# Swapping side chains on a nanobody against a GyrI-like protein

The target was a *Pseudonocardia* protein containing a GyrI-like small molecule binding domain. The site combined a helical stretch, nearby loops, a strand tyrosine and a proline-rich loop.

Target sequence: MTTSTSVPDVIDIPARDVLTVDGAGAPESPEFGTAIQALYAVRAALGDLTDVPLEGTYTQGGDPAAFDLDAPQGWQWRLAVPAPAGATEDAVAAAAAPFGVAVRLRHVPAQRVARLLHHGPYSAERPALEALRRFVAAQGRTPAEGHTEVYLTDPSTVPPEELRTWLQLSLDDDRGSAADAPARRRA

Starting nanobody (VHH) sequence: EVQLLESGGGEVQPGGSLRLSCAASGFTFVLYAMSWYRQAPGKQREWVSTISLTLKTHYAESVKGRFTISRDNAKNTLYLQMSSLRAEDTAVYYCAAARGFYGGVDIDDESSYDYWGQGTLVTVKP

Predicted starting complex, target first:
């Protein structure tokens, strides 16, 4: 069975609890690396050694179609991992203290996303992200700001040609309820 | 200047223990996967153990259960705790660093590693 599944699709992700660290700047910064280490160390300190994917959500504070993959110094990012069962804000804060980063426990509501599986090095993601954005536009939808990467493979132990990453764009749109407003329809 | 400097090698009796250290400088340590390799006399260098930037550890079958890899990001230092040492563990042990998040790492392929130390000799008496 081949693994060439570069066709975009739409899925619903259930509500979930996550641990997050927010930051800014290029992923080669020490801040980014420290955030990753803190997230996994907090999980371990709370007794959860399950191998879970890292998620990164990246924004530039503008039109998602204009997001510049080549200008990471201007990015804002949220890194996330699943929260251990029974985690509390106090326990998370205590476990994170040695790292000097603000690890937050957050509830993420159910989401609808468009996604595309990228196979290979992260440096080669541009065609896949562009294809995903075209897919969303062809559906007449406007994605929420930012894109999310779900790192299905551990980049520290998986060869570049075997990396697999979901590229995701949120499709949530709260404008649907305005469709029955008569005055707005004449525009 | 990038430096990886191993220490802690020496001579030990079979069944003994040693702790190796690798002091790193000149790069952003927390962004790198860190590995130990070893080279026995007359043999090719072989992978021993890796600790990822997500703190996951991996071991060659020949050392699993006897060796423990760890890292201290505040001190930019990699460790290898070796116990139950055997004559076949005699080798020069090398510290190696690979930029894991952006490049992907084949931990068993030396070309994945950007930086190497000079090695520290471990001798287990026959």
């Amino acid at each position: 069975m081949t693994t060439s599944t570069s066709v975009p699709d739409v899925i619903d992700i259930p509500a979930r609890d996550v641990l997050t660290v927010d930051g800014a700047g290029a992923p080669e910064s020490p801040e980014f690396g420290t955030a990753i280490q803190a997230l996994y160390a907090v999980r371990a300190a709370l007794g959860d050694l399950t191998d879970v994917p890292l998620e990164g959500t990246y924004t530039q504070g503008g039109d998602p179609a204009a997001f510049d993959l080549d200008a990471p110094q201007g990015w804002q990012w949220r890194l996330a991992v699943p929260a251990p069962a029974g985690a509390t804000e106090d326990a998370v804060a205590a476990a994170a203290a040695p790292f000097g980063v603000a690890v937050r426990l957050r509830h993420v509501p159910a989401q609808r996303v468009a996604r595309l599986l990228h196979h290979g090095p992260y440096s080669a993601e541009r065609p896949a992200l562009e294809a995903l954005r075209r897919f969303v536009a062809a559906q007449g939808r406007t994605p929420a700001e930012g894109h999310t990467e779900v790192y299905l493979t551990d980049p520290s132990t998986v060869p570049p040609e075997e990396l697999r990453t979901w590229l995701q764009l949120s499709l949530d749109d709260d404008r649907g309820s305005a469709a029955d407003a008569p005055a707005r329809r004449r525009a | 200047e990038v430096q990886l400097l191993e220490s802690g090698g020496g001579e030990v009796q079979p069944g003994g223990s040693l702790r190796l250290s690798c002091a790193a400088s000149g790069f952003t340590f927390v962004l790198y996967a860190m590995s130990w390799y070893r080279q026995a006399p007359g043999k090719q260098r072989e992978w021993v153990s890796t600790i990822s930037l997500t703190l996951k550890t991996h071991y060659a079958e020949s050392v699993k259960g006897r060796f423990t890899i760890s890292r201290d990001n505040a001190k930019n230092t990699l460790y290898l705790q070796m116990s139950s040492l055997r004559a076949e563990d005699t080798a020069v042990y090398y510290c190696a660093a690979a930029r894991g998040f952006y490049g992907g790492v084949d931990i068993d392929d030396e070309s994945s590693y950007d930086y190497w130390g000079q090695g520290t000799l471990v001798t287990v008496k026959p």

All structures and binding effects were computed rather than measured. Each mutant was made from, and compared with, the best design so far, called the template. Residues were numbered sequentially along each chain, without an antibody scheme.

## 1. T28H/G104S

In the starting nanobody, CDR1 Thr28 rested on target Pro30, while CDR3 Gly104 grazed the target's proline-rich loop. Predicted affinity for T28H/G104S was sharply down, and the template was kept.

The mutant could not be placed reliably on the target. Either larger side chain might have crowded the interface, but their effects could not be separated.

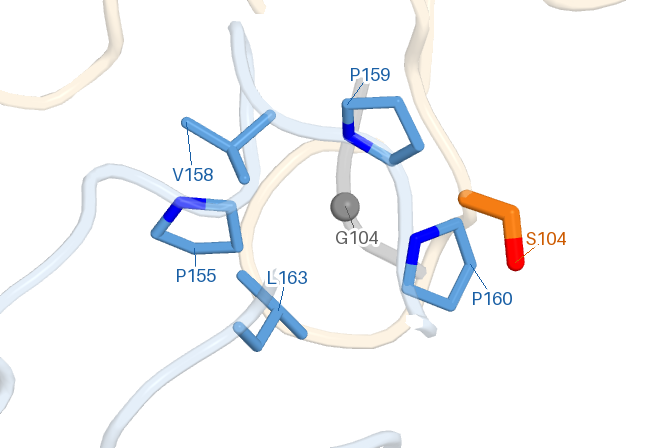
G104S beside target Pro155, Val158, Pro159, Pro160 and Leu163, with the old residue gray, the new one orange and the target's residues blue. Dashes in these pictures mark polar contacts in a single prediction; the discussion ignores those that don't recur across predictions.

## 2. T28S

This swap removed a methyl group from binder Thr28, which lay against target Pro30. For binding to the target, T28S was predicted to be about neutral, so threonine stayed.

Serine still touched Pro30, suggesting that the methyl was dispensable. New contacts elsewhere, including a salt bridge from binder Arg99 to target Glu28, brought no evident advantage.

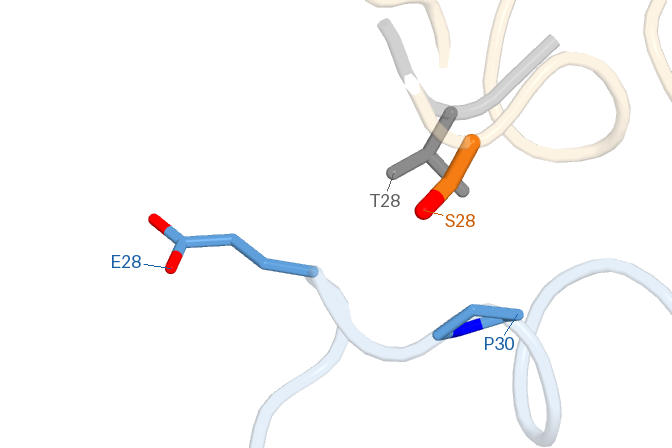
T28S with target Glu28 and Pro30.

## 3. F101W

CDR3 Phe101 sat against two target aromatics, Phe32 and Tyr151. With F101W, modelled binding improved, and this mutant became the template.

Tryptophan kept both partners and also reached target Ile36, Leu54 and Pro155. Its larger ring system probably filled this hydrophobic patch more completely.

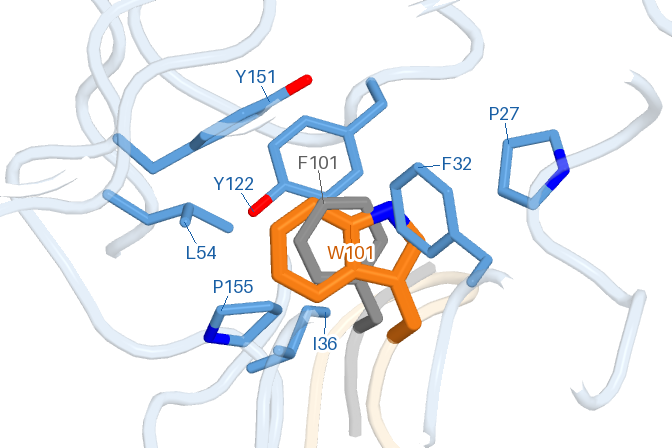
F101W among target Phe32, Ile36, Leu54, Tyr151 and Pro155.

## 4. T54S

CDR2 Thr54 leaned on target Tyr40 and hydrogen-bonded to target Asp154. Computed affinity for T54S fell steeply, and the swap was dropped.

No dependable pose emerged. Because serine retains the hydroxyl but lacks the methyl, lost nonpolar bulk beside Tyr40 was a plausible cause.

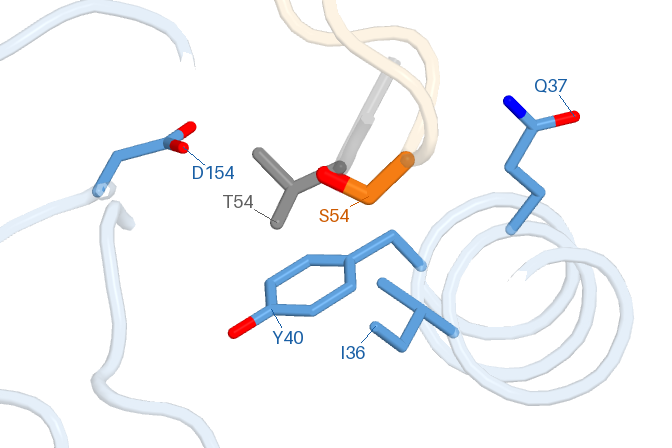
T54S laid onto the template's pose, near target Ile36, Gln37, Tyr40 and Asp154.

## 5. V30Y/Y102H

CDR1 Val30 nestled against target Pro30, Gly33 and Gln37, with a backbone hydrogen bond to Gln37. CDR3 Tyr102 only brushed target Glu28. The pair was predicted to be detrimental to binding and was not kept.

Tyr30 hydrogen-bonded to target Thr34 and still touched Gln37, but gave up valine's other contacts. His102 settled against Glu28, while binder Thr28 and Leu31 lost their earlier partners. The bulky tyrosine may have displaced CDR1, although histidine could have shared the blame.

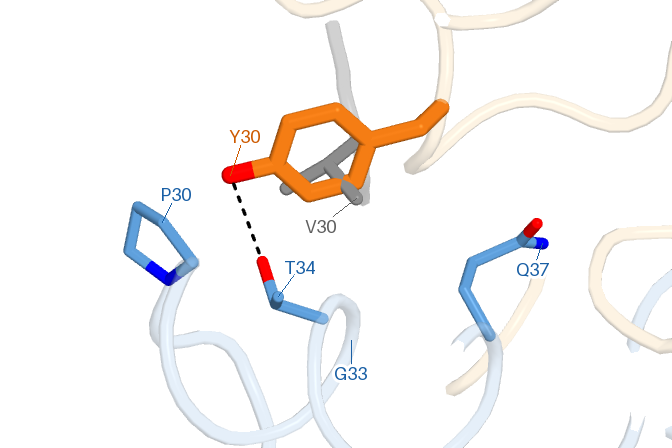
V30Y with target Pro30, Gly33, Thr34 and Gln37.

## 6. L53K

CDR2 Leu53 touched target Ser156 and hydrogen-bonded to it through the backbone. With L53K, predicted binding became far worse, so leucine remained.

The complex was too uncertain to inspect. Burying a charge without a partner is costly, which may have been lysine's difficulty here.

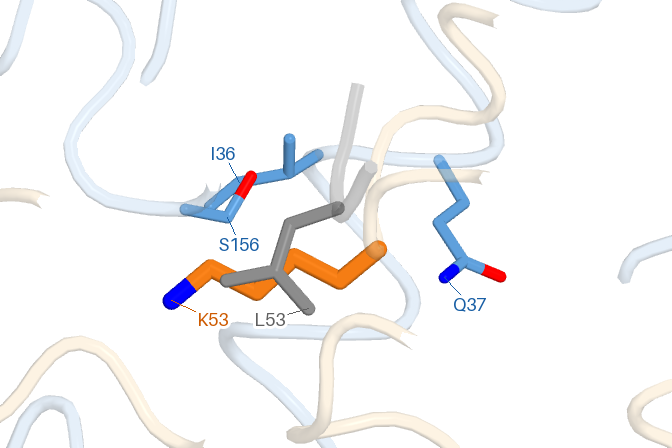
L53K laid onto the template's pose, near target Ile36, Gln37 and Ser156.

## 7. V30Q/A33T

Both swaps fell in CDR1, where Val30 met target Pro30, Gly33 and Gln37, and Ala33 met target Ser156. Expected affinity for V30Q/A33T was far lower, leaving the template unchanged.

No convincing pose was found. Both small nonpolar residues had become larger and more polar, and either change might have spoiled a close fit.

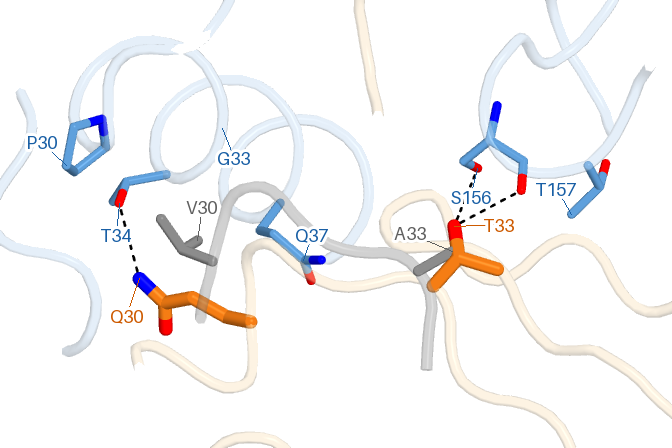
V30Q/A33T with target Pro30, Gly33, Thr34, Gln37, Ser156 and Thr157.

## 8. L55G/W101F

CDR2 Leu55 covered target Gln37 and Ala41, while binder Trp101 occupied the patch around target Phe32 and Tyr151. For modelled binding, L55G/W101F was strongly detrimental, and neither swap was retained.

The mutant had no trustworthy pose. Restoring phenylalanine presumably surrendered the earlier gain, and glycine removed a packing side chain, but the cost of L55G alone remained unknown.

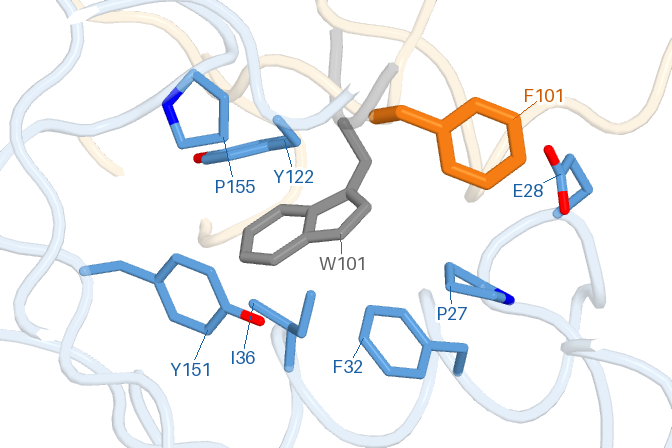
W101F laid onto the template's pose, among target Phe32, Ile36, Tyr122, Tyr151 and Pro155.

## 9. T54S/G103A

Binder Thr54 engaged target Tyr40 and Asp154, and CDR3 Gly103 lightly touched target Pro160 and Leu163. When both were swapped, predicted binding worsened, and the template stood.

This time Ser54 was seen to keep both of threonine's contacts, although binder Leu55 lost target Ala41. Ala103 made only glancing contacts. The missing methyl at position 54 remained a suspect, but the contacts did not explain why the pair fared less badly than T54S alone.

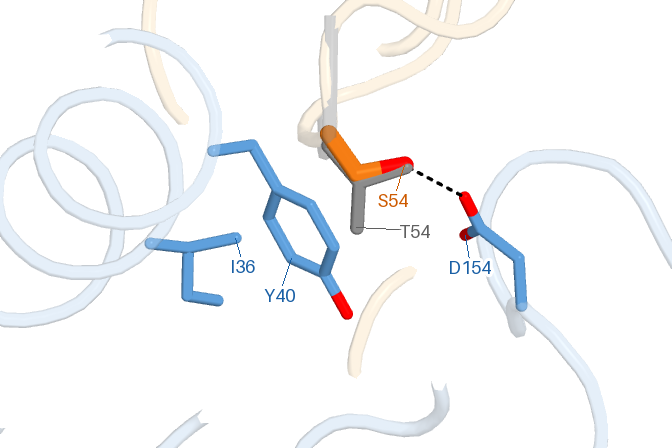
T54S with target Ile36, Tyr40 and Asp154.

## 10. S52H/Y102H

CDR2 Ser52 hydrogen-bonded to target Asp154, while binder Tyr102 skimmed target Glu28. Predicted affinity for S52H/Y102H dropped heavily, and the pair was discarded.

No reliable contacts could be read. A histidine ring may not have fitted where serine's small hydroxyl did. However, Y102H had now appeared in two losing pairs and could not be cleared.

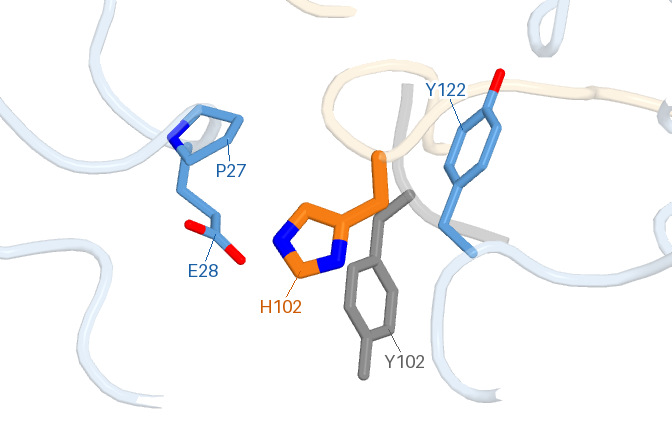
Y102H laid onto the template's pose, near target Pro27, Glu28 and Tyr122.

## 11. G100I

CDR3 Gly100 made only faint contact with target Pro155 and Ser156. G100I was predicted to benefit binding, and it joined F101W in the template.

Isoleucine pressed against Pro155, whose ring offers a nonpolar surface. Binder Thr50 gained target Ser156 and Thr157, and binder His58 hydrogen-bonded to target Asp154. These gains apparently outweighed the loss of hydrogen bonds from binder Leu53 and Thr54, and of Trp101's contact with target Leu54.

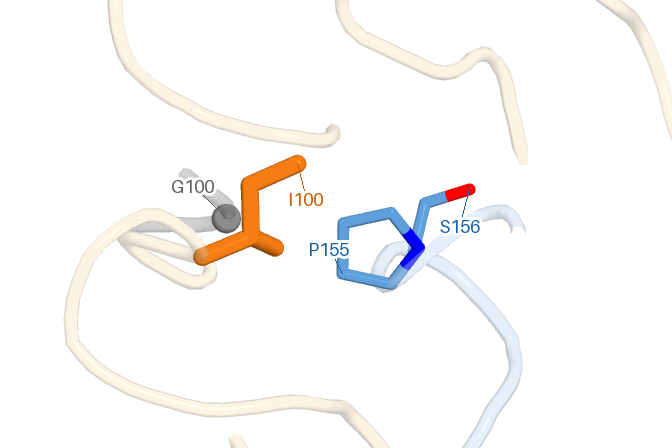
G100I with target Pro155 and Ser156.

## 12. L55M

Binder Leu55 lay across Gln37 and Ala41 on the target helix. Computed affinity for L55M was sharply reduced, so the swap was set aside.

Methionine found no lasting target contact, and binder Ser52 lost its hydrogen bond to target Asp154. Hydrophobicity alone seemed insufficient: branched leucine probably matched the helix better than a flexible, unbranched chain.

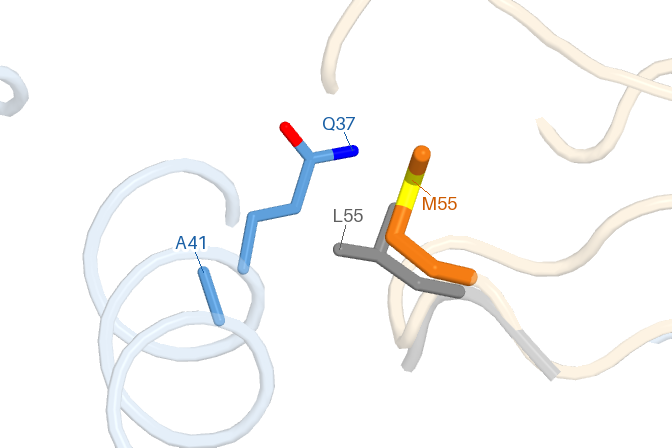
L55M with target Gln37 and Ala41.

## 13. I100A

This swap shortened binder Ile100, which rested on target Pro155. For predicted binding, I100A was detrimental, and isoleucine stayed.

Alanine touched target Ser156 instead. The contacts that binder Thr50 and His58 had gained disappeared, while the hydrogen bonds from binder Leu53 and Thr54 returned. This near reversal of G100I supported the idea that bulk against Pro155 mattered more than those bonds.

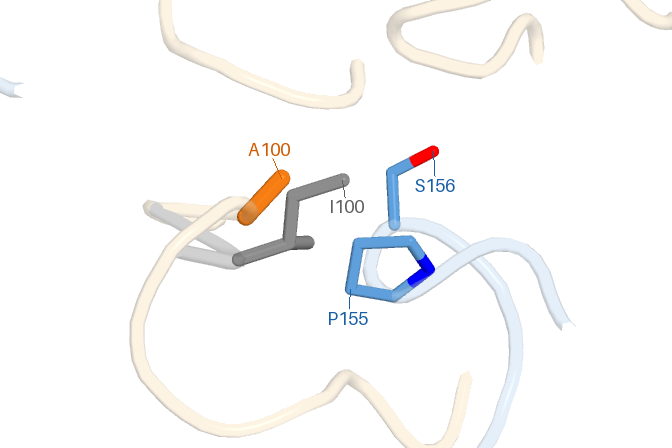
I100A with target Pro155 and Ser156.

## 14. V30I

Binder Val30, seated against target Pro30, Gly33 and Gln37, was lengthened by one carbon. With V30I, modelled binding worsened greatly, and valine was retained.

The mutant could not be positioned with confidence. Glycine lets a partner approach a helix closely, so valine may already have filled the space over target Gly33. That would also fit the losing pairs that carried tyrosine or glutamine here.

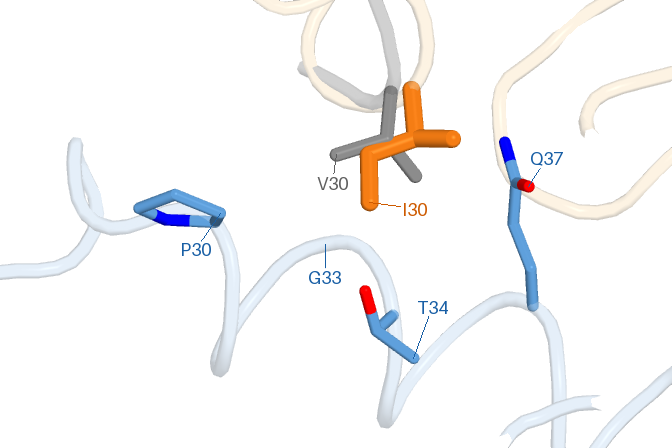
V30I with target Pro30, Gly33, Thr34 and Gln37.

## 15. Y102F

In the current template, binder Tyr102 both touched and hydrogen-bonded to target Glu28. Predicted affinity for Y102F was essentially flat, and the template did not change.

Phenylalanine preserved the packing without the hydrogen bond. The hydroxyl seemed to add little, perhaps because water could satisfy the glutamate equally well.

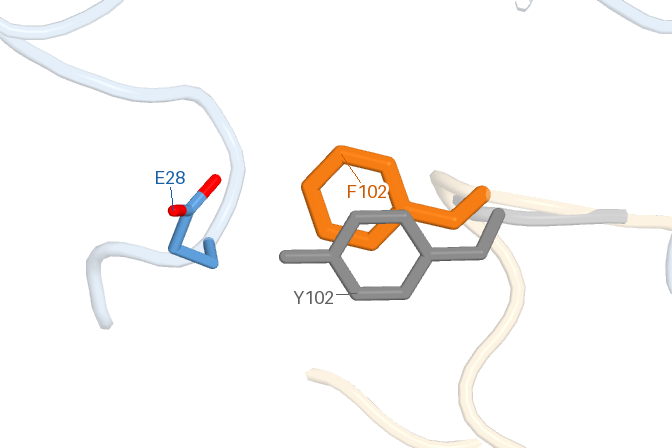
Y102F with target Glu28.

## 16. T54F/R99F

Binder Thr54 now lay against target Ile36 and Tyr40, while CDR3 Arg99 had no consistent target partner. T54F/R99F was predicted to be beneficial for binding, and both swaps were adopted.

Phe54 kept threonine's partners and added target Leu54, Asp154 and Pro155. Phe99 met target Glu28, and binder Trp101 gained target Tyr122. Broader nonpolar packing at binder position 54 was an attractive explanation, consistent with serine's poor showing, but neither swap was tested alone.

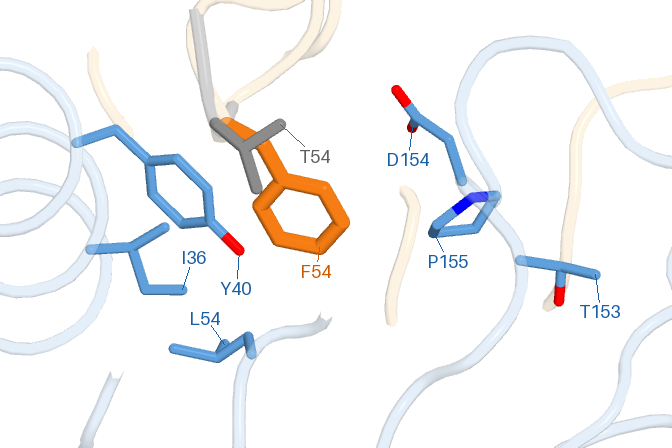
T54F among target Ile36, Tyr40, Leu54, Asp154 and Pro155.

## The resulting design

The best design carried T54F/R99F/G100I/F101W. It was predicted to bind far better than the starting nanobody, with a confidently modelled interface.

Final sequence: EVQLLESGGGEVQPGGSLRLSCAASGFTFVLYAMSWYRQAPGKQREWVSTISLFLKTHYAESVKGRFTISRDNAKNTLYLQMSSLRAEDTAVYYCAAAFIWYGGVDIDDESSYDYWGQGTLVTVKP

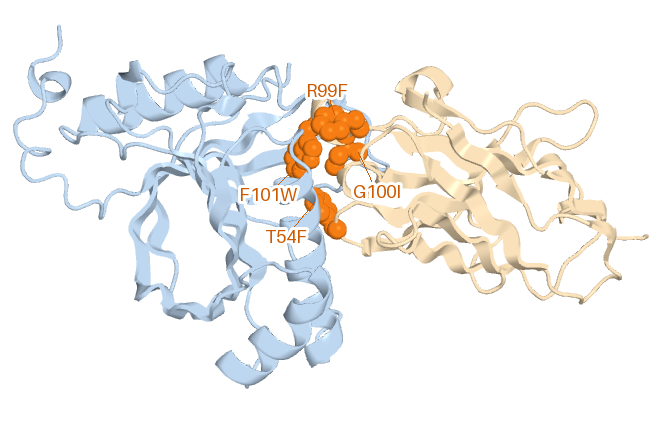
The final complex, with the target pale blue, the binder pale orange and the side chains that differ from the start as orange spheres.

## What this target wanted

The predictions favored large nonpolar side chains facing the surface formed by target Phe32, Ile36, Tyr40, Tyr151 and Pro155. On the binder, Trp101 and Ile100 each had support from single swaps, whereas Phe54 was supported only together with Phe99, which lay against target Glu28.

Along the target helix, the predictions favored a precise shape. Binder Val30 and Leu55 did not tolerate even the conservative replacements tried. Binder Thr28 and Tyr102 were more forgiving, accepting serine and phenylalanine respectively.

Polar contacts surrounded this packing, although their individual worth was not isolated. Binder Ser52 and His58 hydrogen-bonded to target Asp154, framework Asn73 bonded to target Gln37, and binder Lys56 formed a salt bridge with target Asp51. Binder Val105 paired its backbone with those of target Pro155 and Val158.

The predictions argued against enlarging binder position 30, placing lysine at 53, shrinking 54 or 100, and giving up leucine at 55. Overall, they favored filling open hydrophobic space while leaving already snug contacts intact.